A phenylalanine sits on a helix of our target, with a tyrosine one turn along and acidic residues just before it. The protein is the addiction module toxin RelE from Bacilli, and the binder that meets this patch is an antibody Fv.

Here is the target: MEVIPKKYFLRTAKKYKKKHYDLSKVNKVVSLIEKEDFNQLYTKHKLGVIHGTHPPLYHVHVDRAYNDDWLLFYFGDNNKIYLSALGNHNLIEHISKIFND

And here is the starting design: VH: QVQLVQSGAEVKKPGSSVKVSCKASGGTFRSYGIHWVRQAPGQGLEWMGGIYIRNGYTDYNQRFKGRVTITADESTSTAYMELSSLRSEDTAVYYCARGGRGALTPGVFEYWGQGTLVTVSS VL: DIVMTQTPLSLSVTPGQPASISCRSSQSLDDRDRSGFFHWYLQKPGQSPQLLIYFVSDRFSGVPDRFSGSGSGTDFTLKISRVEAEDVGVYYCMQFLGGRATFGQGTKLEIK

Predicted starting complex, target first:
Amino acid sequence: MEVIPKKYFLRTAKKYKKKHYDLSKVNKVVSLIEKEDFNQLYTKHKLGVIHGTHPPLYHVHVDRAYNDDWLLFYFGDNNKIYLSALGNHNLIEHISKIFND
Amino acid sequence: QVQLVQSGAEVKKPGSSVKVSCKASGGTFRSYGIHWVRQAPGQGLEWMGGIYIRNGYTDYNQRFKGRVTITADESTSTAYMELSSLRSEDTAVYYCARGGRGALTPGVFEYWGQGTLVTVSS
Amino acid sequence: DIVMTQTPLSLSVTPGQPASISCRSSQSLDDRDRSGFFHWYLQKPGQSPQLLIYFVSDRFSGVPDRFSGSGSGTDFTLKISRVEAEDVGVYYCMQFLGGRATFGQGTKLEIK
Repeated sequence: MEVIPKKYFLRTAKKYKKKHYDLSKVNKVVSLIEKEDFNQLYTKHKLGVIHGTHPPLYHVHVDRAYNDDWLLFYFGDNNKIYLSALGNHNLIEHISKIFND
Repeated sequence: QVQLVQSGAEVKKPGSSVKVSCKASGGTFRSYGIHWVRQAPGQGLEWMGGIYIRNGYTDYNQRFKGRVTITADESTSTAYMELSSLRSEDTAVYYCARGGRGALTPGVFEYWGQGTLVTVSS
Repeated sequence: DIVMTQTPLSLSVTPGQPASISCRSSQSLDDRDRSGFFHWYLQKPGQSPQLLIYFVSDRFSGVPDRFSGSGSGTDFTLKISRVEAEDVGVYYCMQFLGGRATFGQGTKLEIK
């Protein structure tokens, strides 16, 4: 499965790297997504979906250490996973507008 | 166009096993999950389990744990459900269903096979 | 296991009139941070089930807009604004929490 970071993801990843977040945790969550391990995604990473986006936009908690407020946003298409952003809970309300342009 | 074609009806004796096949066409077989759902006569739908083809990950309804085995063969684009130690209450129509694109549509069963009647009688 | 309870179990509707089907889960399917995946299926007489509504409210391709889904937490509803003869069959709700599905017991829709 091909993992494709979108431009906005790369910008937000740089932001969190400057904040000294452990970006290796993103790789672990992406591995769970590739494995289709819905049990861990749901129980350990709080898998959610933003309704009304096309395709559906998903969000997961990357790691609980950062005030449980560090999320990965992604969607998929034909064996591809598109990493859309890293952010916090406030981004849930706004991210569909960012990707409508 | 996605199609799921199942093997034909079977009549089995109690204590035996049955293996139902589900051949998928259209799209990339390994990109999806195949789930099995059964329906006893006059009853509702009951999920049995599923397999995610890319990695072979399986999950089962605890009610069937130990009796059901779900497998897939990528070379033939075919999934299989084997139910062992059959009882009369296992008489049902068995459906396969294709989930959406792997990790991205959990539990969205977009396409269904035609069903396979399994009758268990002494 | 999460139990999904549908009401009513059967309804008879005059063509052109609305219909409403409720589904309640034994535990909450969502919160602020996560979604329990919730879907509706229709099984027409003599046919395999077919997907109607996914993620609570999104209509599957080809499903007429007279079908709508709503709800959150433990309470979910399927509405048909104007029932047509082709809508007869058994409607099932389903949850897919943590990768394991349970269906409601079904609601049979008939034309009066």

Every verdict on binding, like every structure, comes from computation rather than measurement. Binder residues carry H: for the heavy chain or L: for the light, target residues have no prefix, and numbering runs sequentially along each chain.

At the start, H:Tyr52, H:Ala103 and H:Pro106 gather around that phenylalanine, Phe38, while H:Arg101 forms a salt bridge with Asp77. The light chain covers Tyr42, Lys46 and Val49 and reaches over to His89. We compare each variant with the best so far, which we call the working design.

We begin with H:Tyr52Arg and L:Gly98Ser, a variant expected to be a weaker binder. The tyrosine in CDR-H2 rests against Phe38, whereas the arginine only grazes that ring and Glu36. In CDR-L3, the serine remains as marginal as the glycine was, near Asn39 and Tyr42. Lost aromatic packing is the likelier cause, though the two substitutions are not tested apart.

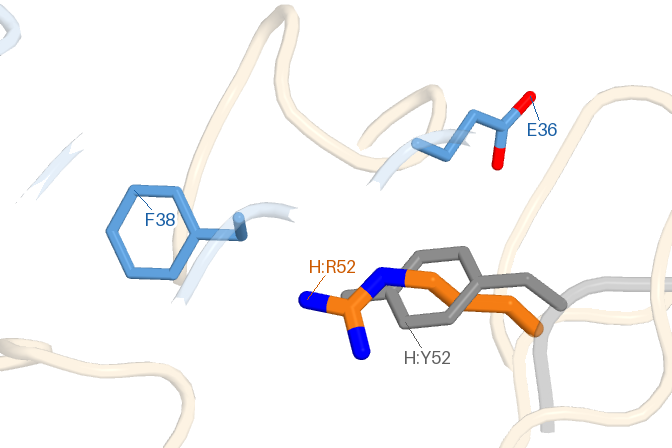
H:Tyr52Arg beside Glu36 and Phe38, with the old side chain in gray, the new one in orange and target residues in blue. These views use one predicted model apiece and draw its polar contacts as dashes; the description keeps to bonds found in a majority of the models.

With L:Asp33Gln and L:Phe55Lys, the Fv is predicted to bind far more weakly. L:Asp33, in CDR-L1, makes a salt bridge to Lys46 and a hydrogen bond to His89. L:Phe55, in CDR-L2, lies across Val49, His51, Pro56 and Tyr58. The variant cannot be placed reliably, so we can only infer the cost of removing a charge pair while putting a lysine on a largely nonpolar surface.

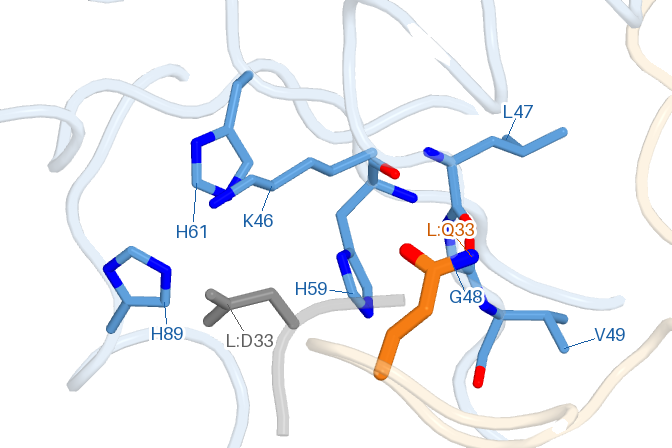
L:Asp33Gln near Lys46, His61 and His89, with the variant laid onto the earlier design's pose.

L:Leu97Ile, in CDR-L3, leaves predicted binding about where it was. Either isomer leans on Tyr42, suggesting that this contact tolerates a change in branching. Elsewhere H:Leu104 loses its packing against Tyr58. With no clear gain, we keep the starting design.

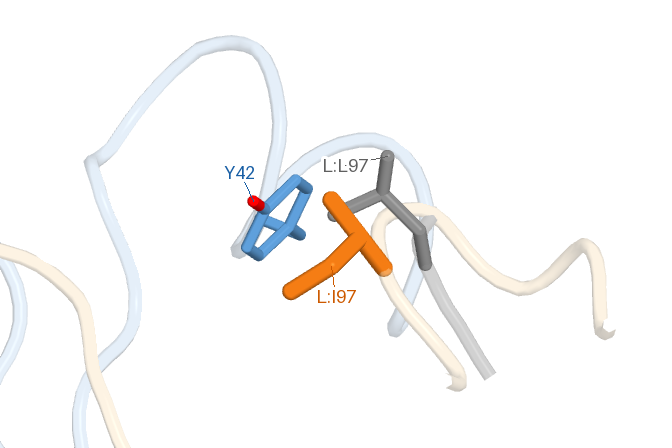
L:Leu97Ile next to Tyr42.

The variant carrying H:Arg101Gln and L:Arg34Met is expected to be a much weaker binder. Glutamine removes the charge that pairs CDR-H3 with Asp77. In CDR-L1, L:Arg34 lies along Tyr42 and Lys46 and hydrogen-bonds to the Tyr42 backbone. Methionine could imitate the arginine's greasy stem, but its side chain donates no hydrogen bond. No trustworthy pose emerges to show which loss matters more.

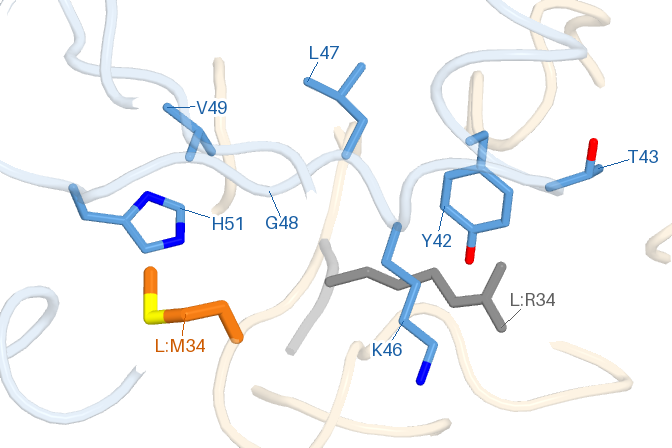
L:Arg34Met near Tyr42, Lys46 and Leu47, with the variant laid onto the earlier design's pose.

Combine H:Thr105Glu with L:Asp33Glu, and the prediction is far weaker binding. H:Thr105, in CDR-H3, only brushes Tyr58, while L:Asp33 is fitted among Lys46, His61 and His89. Glutamate keeps the aspartate's charge but may be too long for that spot, or the new charge in CDR-H3 may be the trouble. The variant's placement is too uncertain to say.

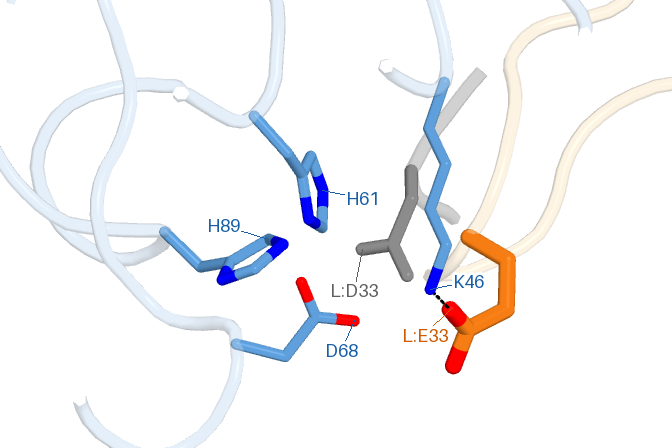
L:Asp33Glu with Lys46, His61, Asp68 and His89.

Next come H:Ser31Thr and L:Arg34Gly, and this variant is predicted to bind more weakly. The serine, in CDR-H1, has only glancing contact with Glu36 and Asn79. Glycine removes the whole side chain that L:Arg34 lays against Tyr42 and Lys46, and may loosen its loop. That seems the larger disturbance, although there is no dependable pose to check.

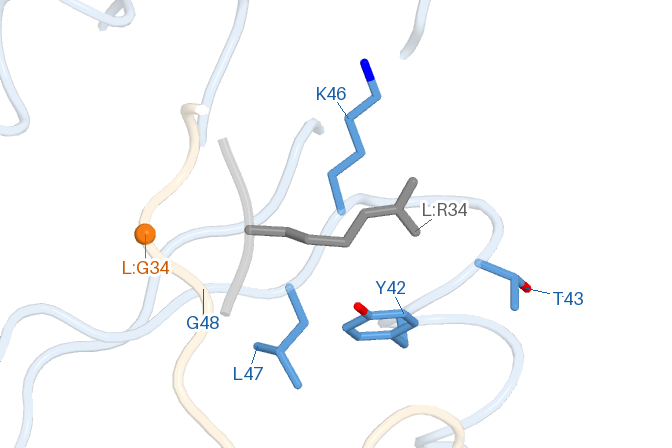
L:Arg34Gly near Tyr42, Thr43 and Lys46, with the variant laid onto the earlier design's pose.

H:Ser31Gln together with L:Ser35Leu is also expected to make a weaker binder. The glutamine stays at the fringe, by Glu36. In CDR-L1, L:Ser35 hydrogen-bonds to the backbone of Val49, and with leucine the link runs from backbone to backbone. A small polar side chain may suit this close approach better, but the pairing leaves that open.

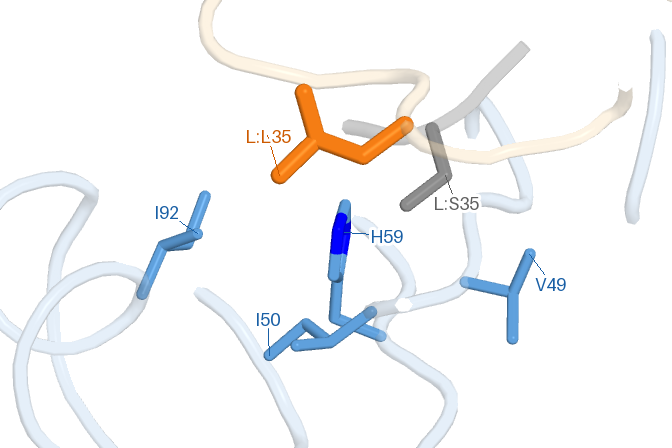
L:Ser35Leu near Val49, Ile50, His59 and Ile92, with the old binder laid onto the new pose.

With H:Asn55Asp and H:Gly99Gln, the Fv is predicted to bind more tightly. The local contacts do not explain why. In CDR-H2, a hydrogen bond to the Lys35 backbone gives way to an aspartate near the like charge of Asp37, and position H:99 in CDR-H3 has no lasting target contact before or after. Elsewhere, though, H:Arg101 settles against Glu36 and L:Arg32 gains a salt bridge to Asp69, so the benefit may be indirect. Both substitutions enter the working design.

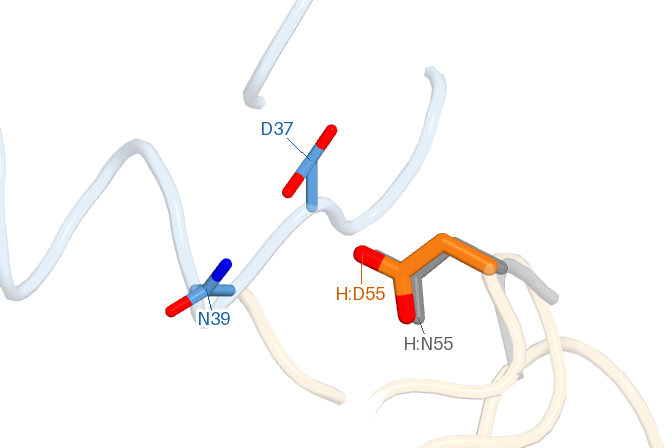
H:Asn55Asp near Asp37 and Asn39, with the old binder laid onto the new pose.

On that background, H:Arg101Ile plus L:Phe96Val is expected to give a far weaker binder. In the working design, H:Arg101 now has its salt bridge with Glu36, touches Met1 and hydrogen-bonds to the Asn78 backbone, while L:Phe96 in CDR-L3 meets Phe38. Isoleucine cannot make those polar contacts, and valine may fall short of the ring. Without a reliable pose, either could be responsible.

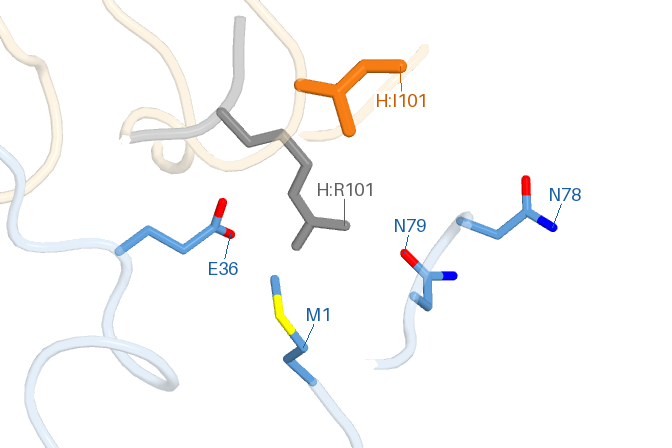
H:Arg101Ile near Met1, Glu36 and Asn78, with the variant laid onto the earlier design's pose.

L:Arg34Trp, on its own, sharply weakens predicted binding. The variant finds no convincing placement, but this time the loss belongs to one position. Tryptophan offers plenty of surface, yet a rigid, neutral ring apparently cannot replace a flexible arginine that runs along Tyr42 and Lys46 and reaches a backbone carbonyl.

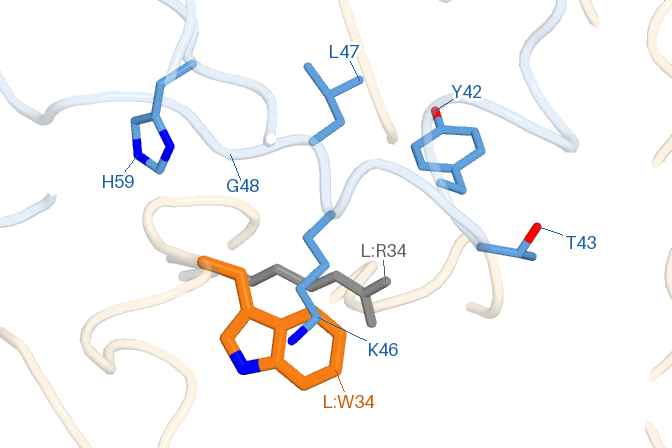
L:Arg34Trp with Tyr42, Lys46, Leu47 and His59.

The single substitution H:Arg101Ser gives a variant predicted to bind about as tightly as the working design. The salt bridge to Glu36 goes, as do the contacts with Met1 and Asn78, but the serine hydrogen-bonds to Glu36. A small polar partner for that acid therefore seems enough here. The working design keeps its arginine.

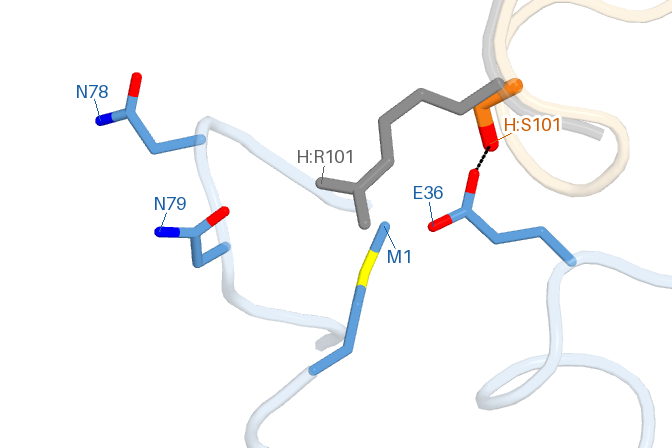
H:Arg101Ser with Met1, Glu36, Asn78 and Asn79.

A stronger binder is expected from H:Ser31Thr with H:Val108Thr. The serine, which by now hydrogen-bonds to Glu36, becomes a threonine that merely skims Lys35 and Glu36, and position H:108 in CDR-H3 makes no persistent target contact either way. The gains appear elsewhere: H:Tyr52 meets Asn39, H:Gln99 meets Phe38 and H:Pro106 meets Tyr58, while CDR-H3 gives up contacts with Tyr74, Asn78 and Ile81. The loops may be resettling, and we cannot credit either substitution alone. We carry both forward.

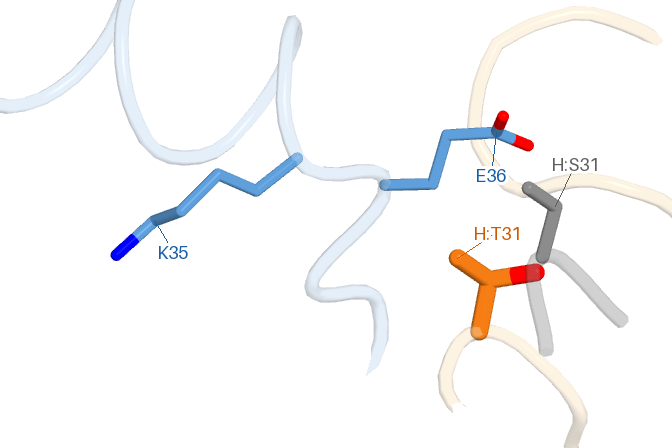
H:Ser31Thr beside Lys35 and Glu36.

The variant with H:Arg101Lys and L:Arg34Val is predicted to bind much more weakly. Lysine preserves the salt bridge to Glu36 and also touches Phe38, whereas valine loses the arginine's hold on Tyr42 and Lys46. Contacts shift along CDR-H3 too, but suspicion falls mainly on the light chain, given what tryptophan does at the same position.

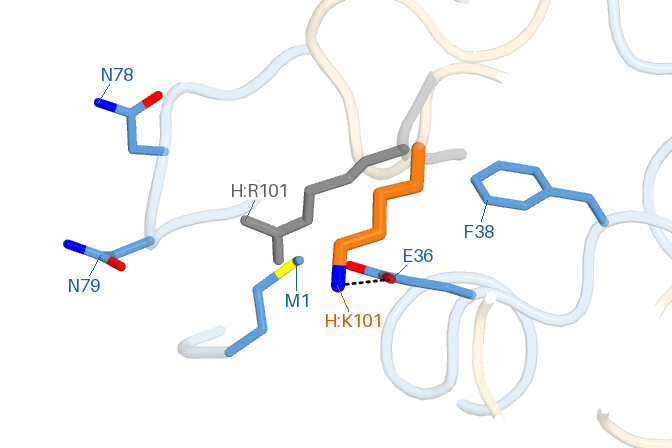
H:Arg101Lys with Glu36, Phe38, Asn78 and Asn79.

H:Gly102Leu, in CDR-H3, is expected to make a stronger binder. Glycine hardly reaches Glu36, Phe38 and Tyr74, but leucine nestles against Ile33, Glu36, Phe38 and Leu41. The natural inference is that it fills a mostly hydrophobic hollow that glycine leaves empty. Among other shifts, H:Arg101 regains the Asn78 backbone and L:Arg34 adds a hydrogen bond to the backbone of Leu47, while H:Pro106 slips off Leu47. The leucine joins the working design.

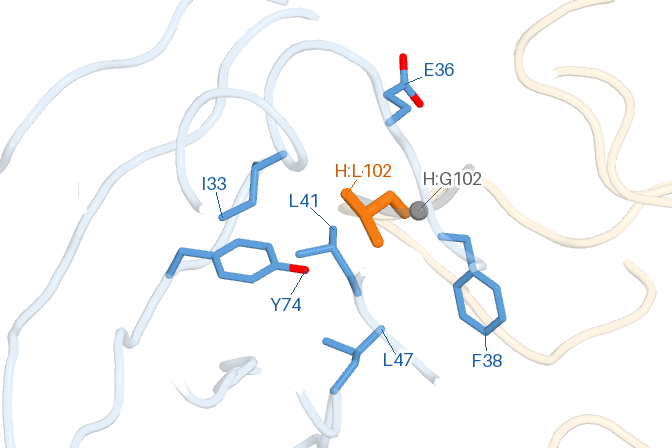
H:Gly102Leu among Ile33, Glu36, Phe38 and Leu41.

For H:Thr105Leu with L:Gly99Lys, predicted binding falls steeply. Leucine, like threonine, only brushes Tyr58. In CDR-L3, the glycine lies just within reach of Tyr42, and the lysine finds no stable partner. L:Phe96 loses its backbone hydrogen bond to Tyr42, L:Arg34 its bond to Leu47, and H:Arg54 its packing against Asp37. Perhaps CDR-L3 needs glycine to hold its shape, but the substituted residues' own contacts explain little.

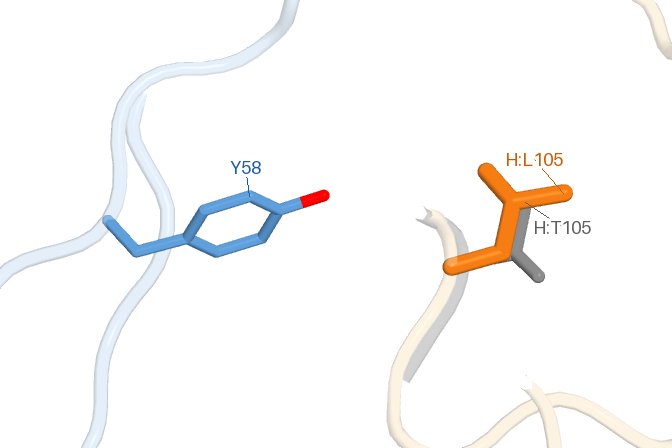
H:Thr105Leu next to Tyr58.

With H:Arg101Glu alone, the Fv is expected to be a far weaker binder. The links to Glu36 and Asn78 vanish, leaving a faint touch on Asn79, and neighbouring H:Leu102 comes away from Phe38. Since serine is tolerated here in an earlier working design, repulsion from Glu36 is a better explanation than the mere loss of arginine.

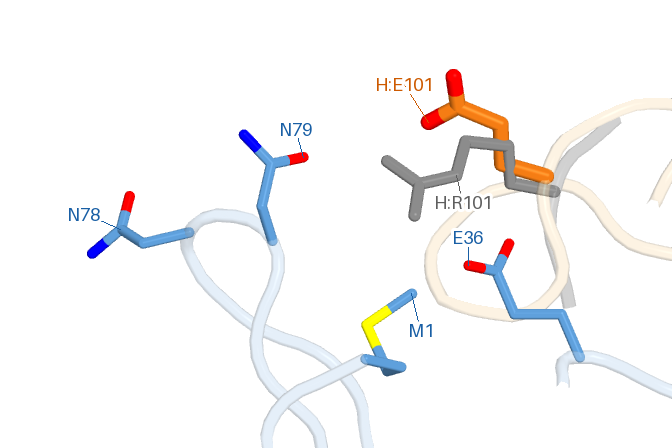
H:Arg101Glu with Met1, Glu36, Asn78 and Asn79.

The best design overall thus carries H:Ser31Thr, H:Asn55Asp, H:Gly99Gln, H:Gly102Leu and H:Val108Thr, with the light chain unchanged. It is predicted to bind far more tightly than the start, and its interface is modelled with confidence.

Here is its sequence: VH: QVQLVQSGAEVKKPGSSVKVSCKASGGTFRTYGIHWVRQAPGQGLEWMGGIYIRDGYTDYNQRFKGRVTITADESTSTAYMELSSLRSEDTAVYYCARQGRLALTPGTFEYWGQGTLVTVSS VL: DIVMTQTPLSLSVTPGQPASISCRSSQSLDDRDRSGFFHWYLQKPGQSPQLLIYFVSDRFSGVPDRFSGSGSGTDFTLKISRVEAEDVGVYYCMQFLGGRATFGQGTKLEIK

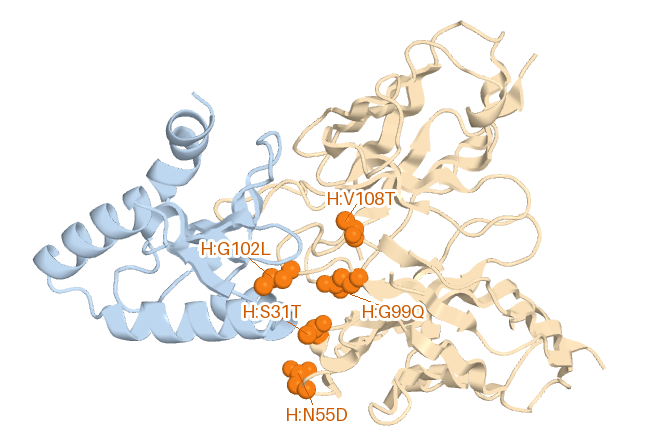
The whole final complex, with the target in pale blue, the binder in pale orange and the side chains that differ from the start as orange spheres.

So what does this target want from a binder? Around Phe38, the predictions favor nonpolar and aromatic cover. The clearest case is leucine at H:102, which also reaches Ile33 and Leu41, with H:Tyr52, H:Pro106 and L:Phe96 helping to enclose the ring. At H:101 they favor a hydrogen-bond donor for Glu36, with arginine and serine about equal. They also favor H:Asp55 with H:Gln99, and H:Thr31 with H:Thr108, though we know these only as pairs.

On the light chain, the predictions favor arginine at L:34, lying along Tyr42 and Lys46 and bonding to the target's backbone. Less certainly, because the evidence comes from paired substitutions, they favor aspartate at L:33 facing Lys46 and His89, serine at L:35 beside Val49, phenylalanine at L:55 over Pro56 and Tyr58, and glycine at L:99. Position L:97 accepts leucine or isoleucine. What they discourage is putting an acid at H:101, replacing L:Arg34 with glycine or a hydrophobic residue and, probably, trading the aromatic contacts for charged side chains.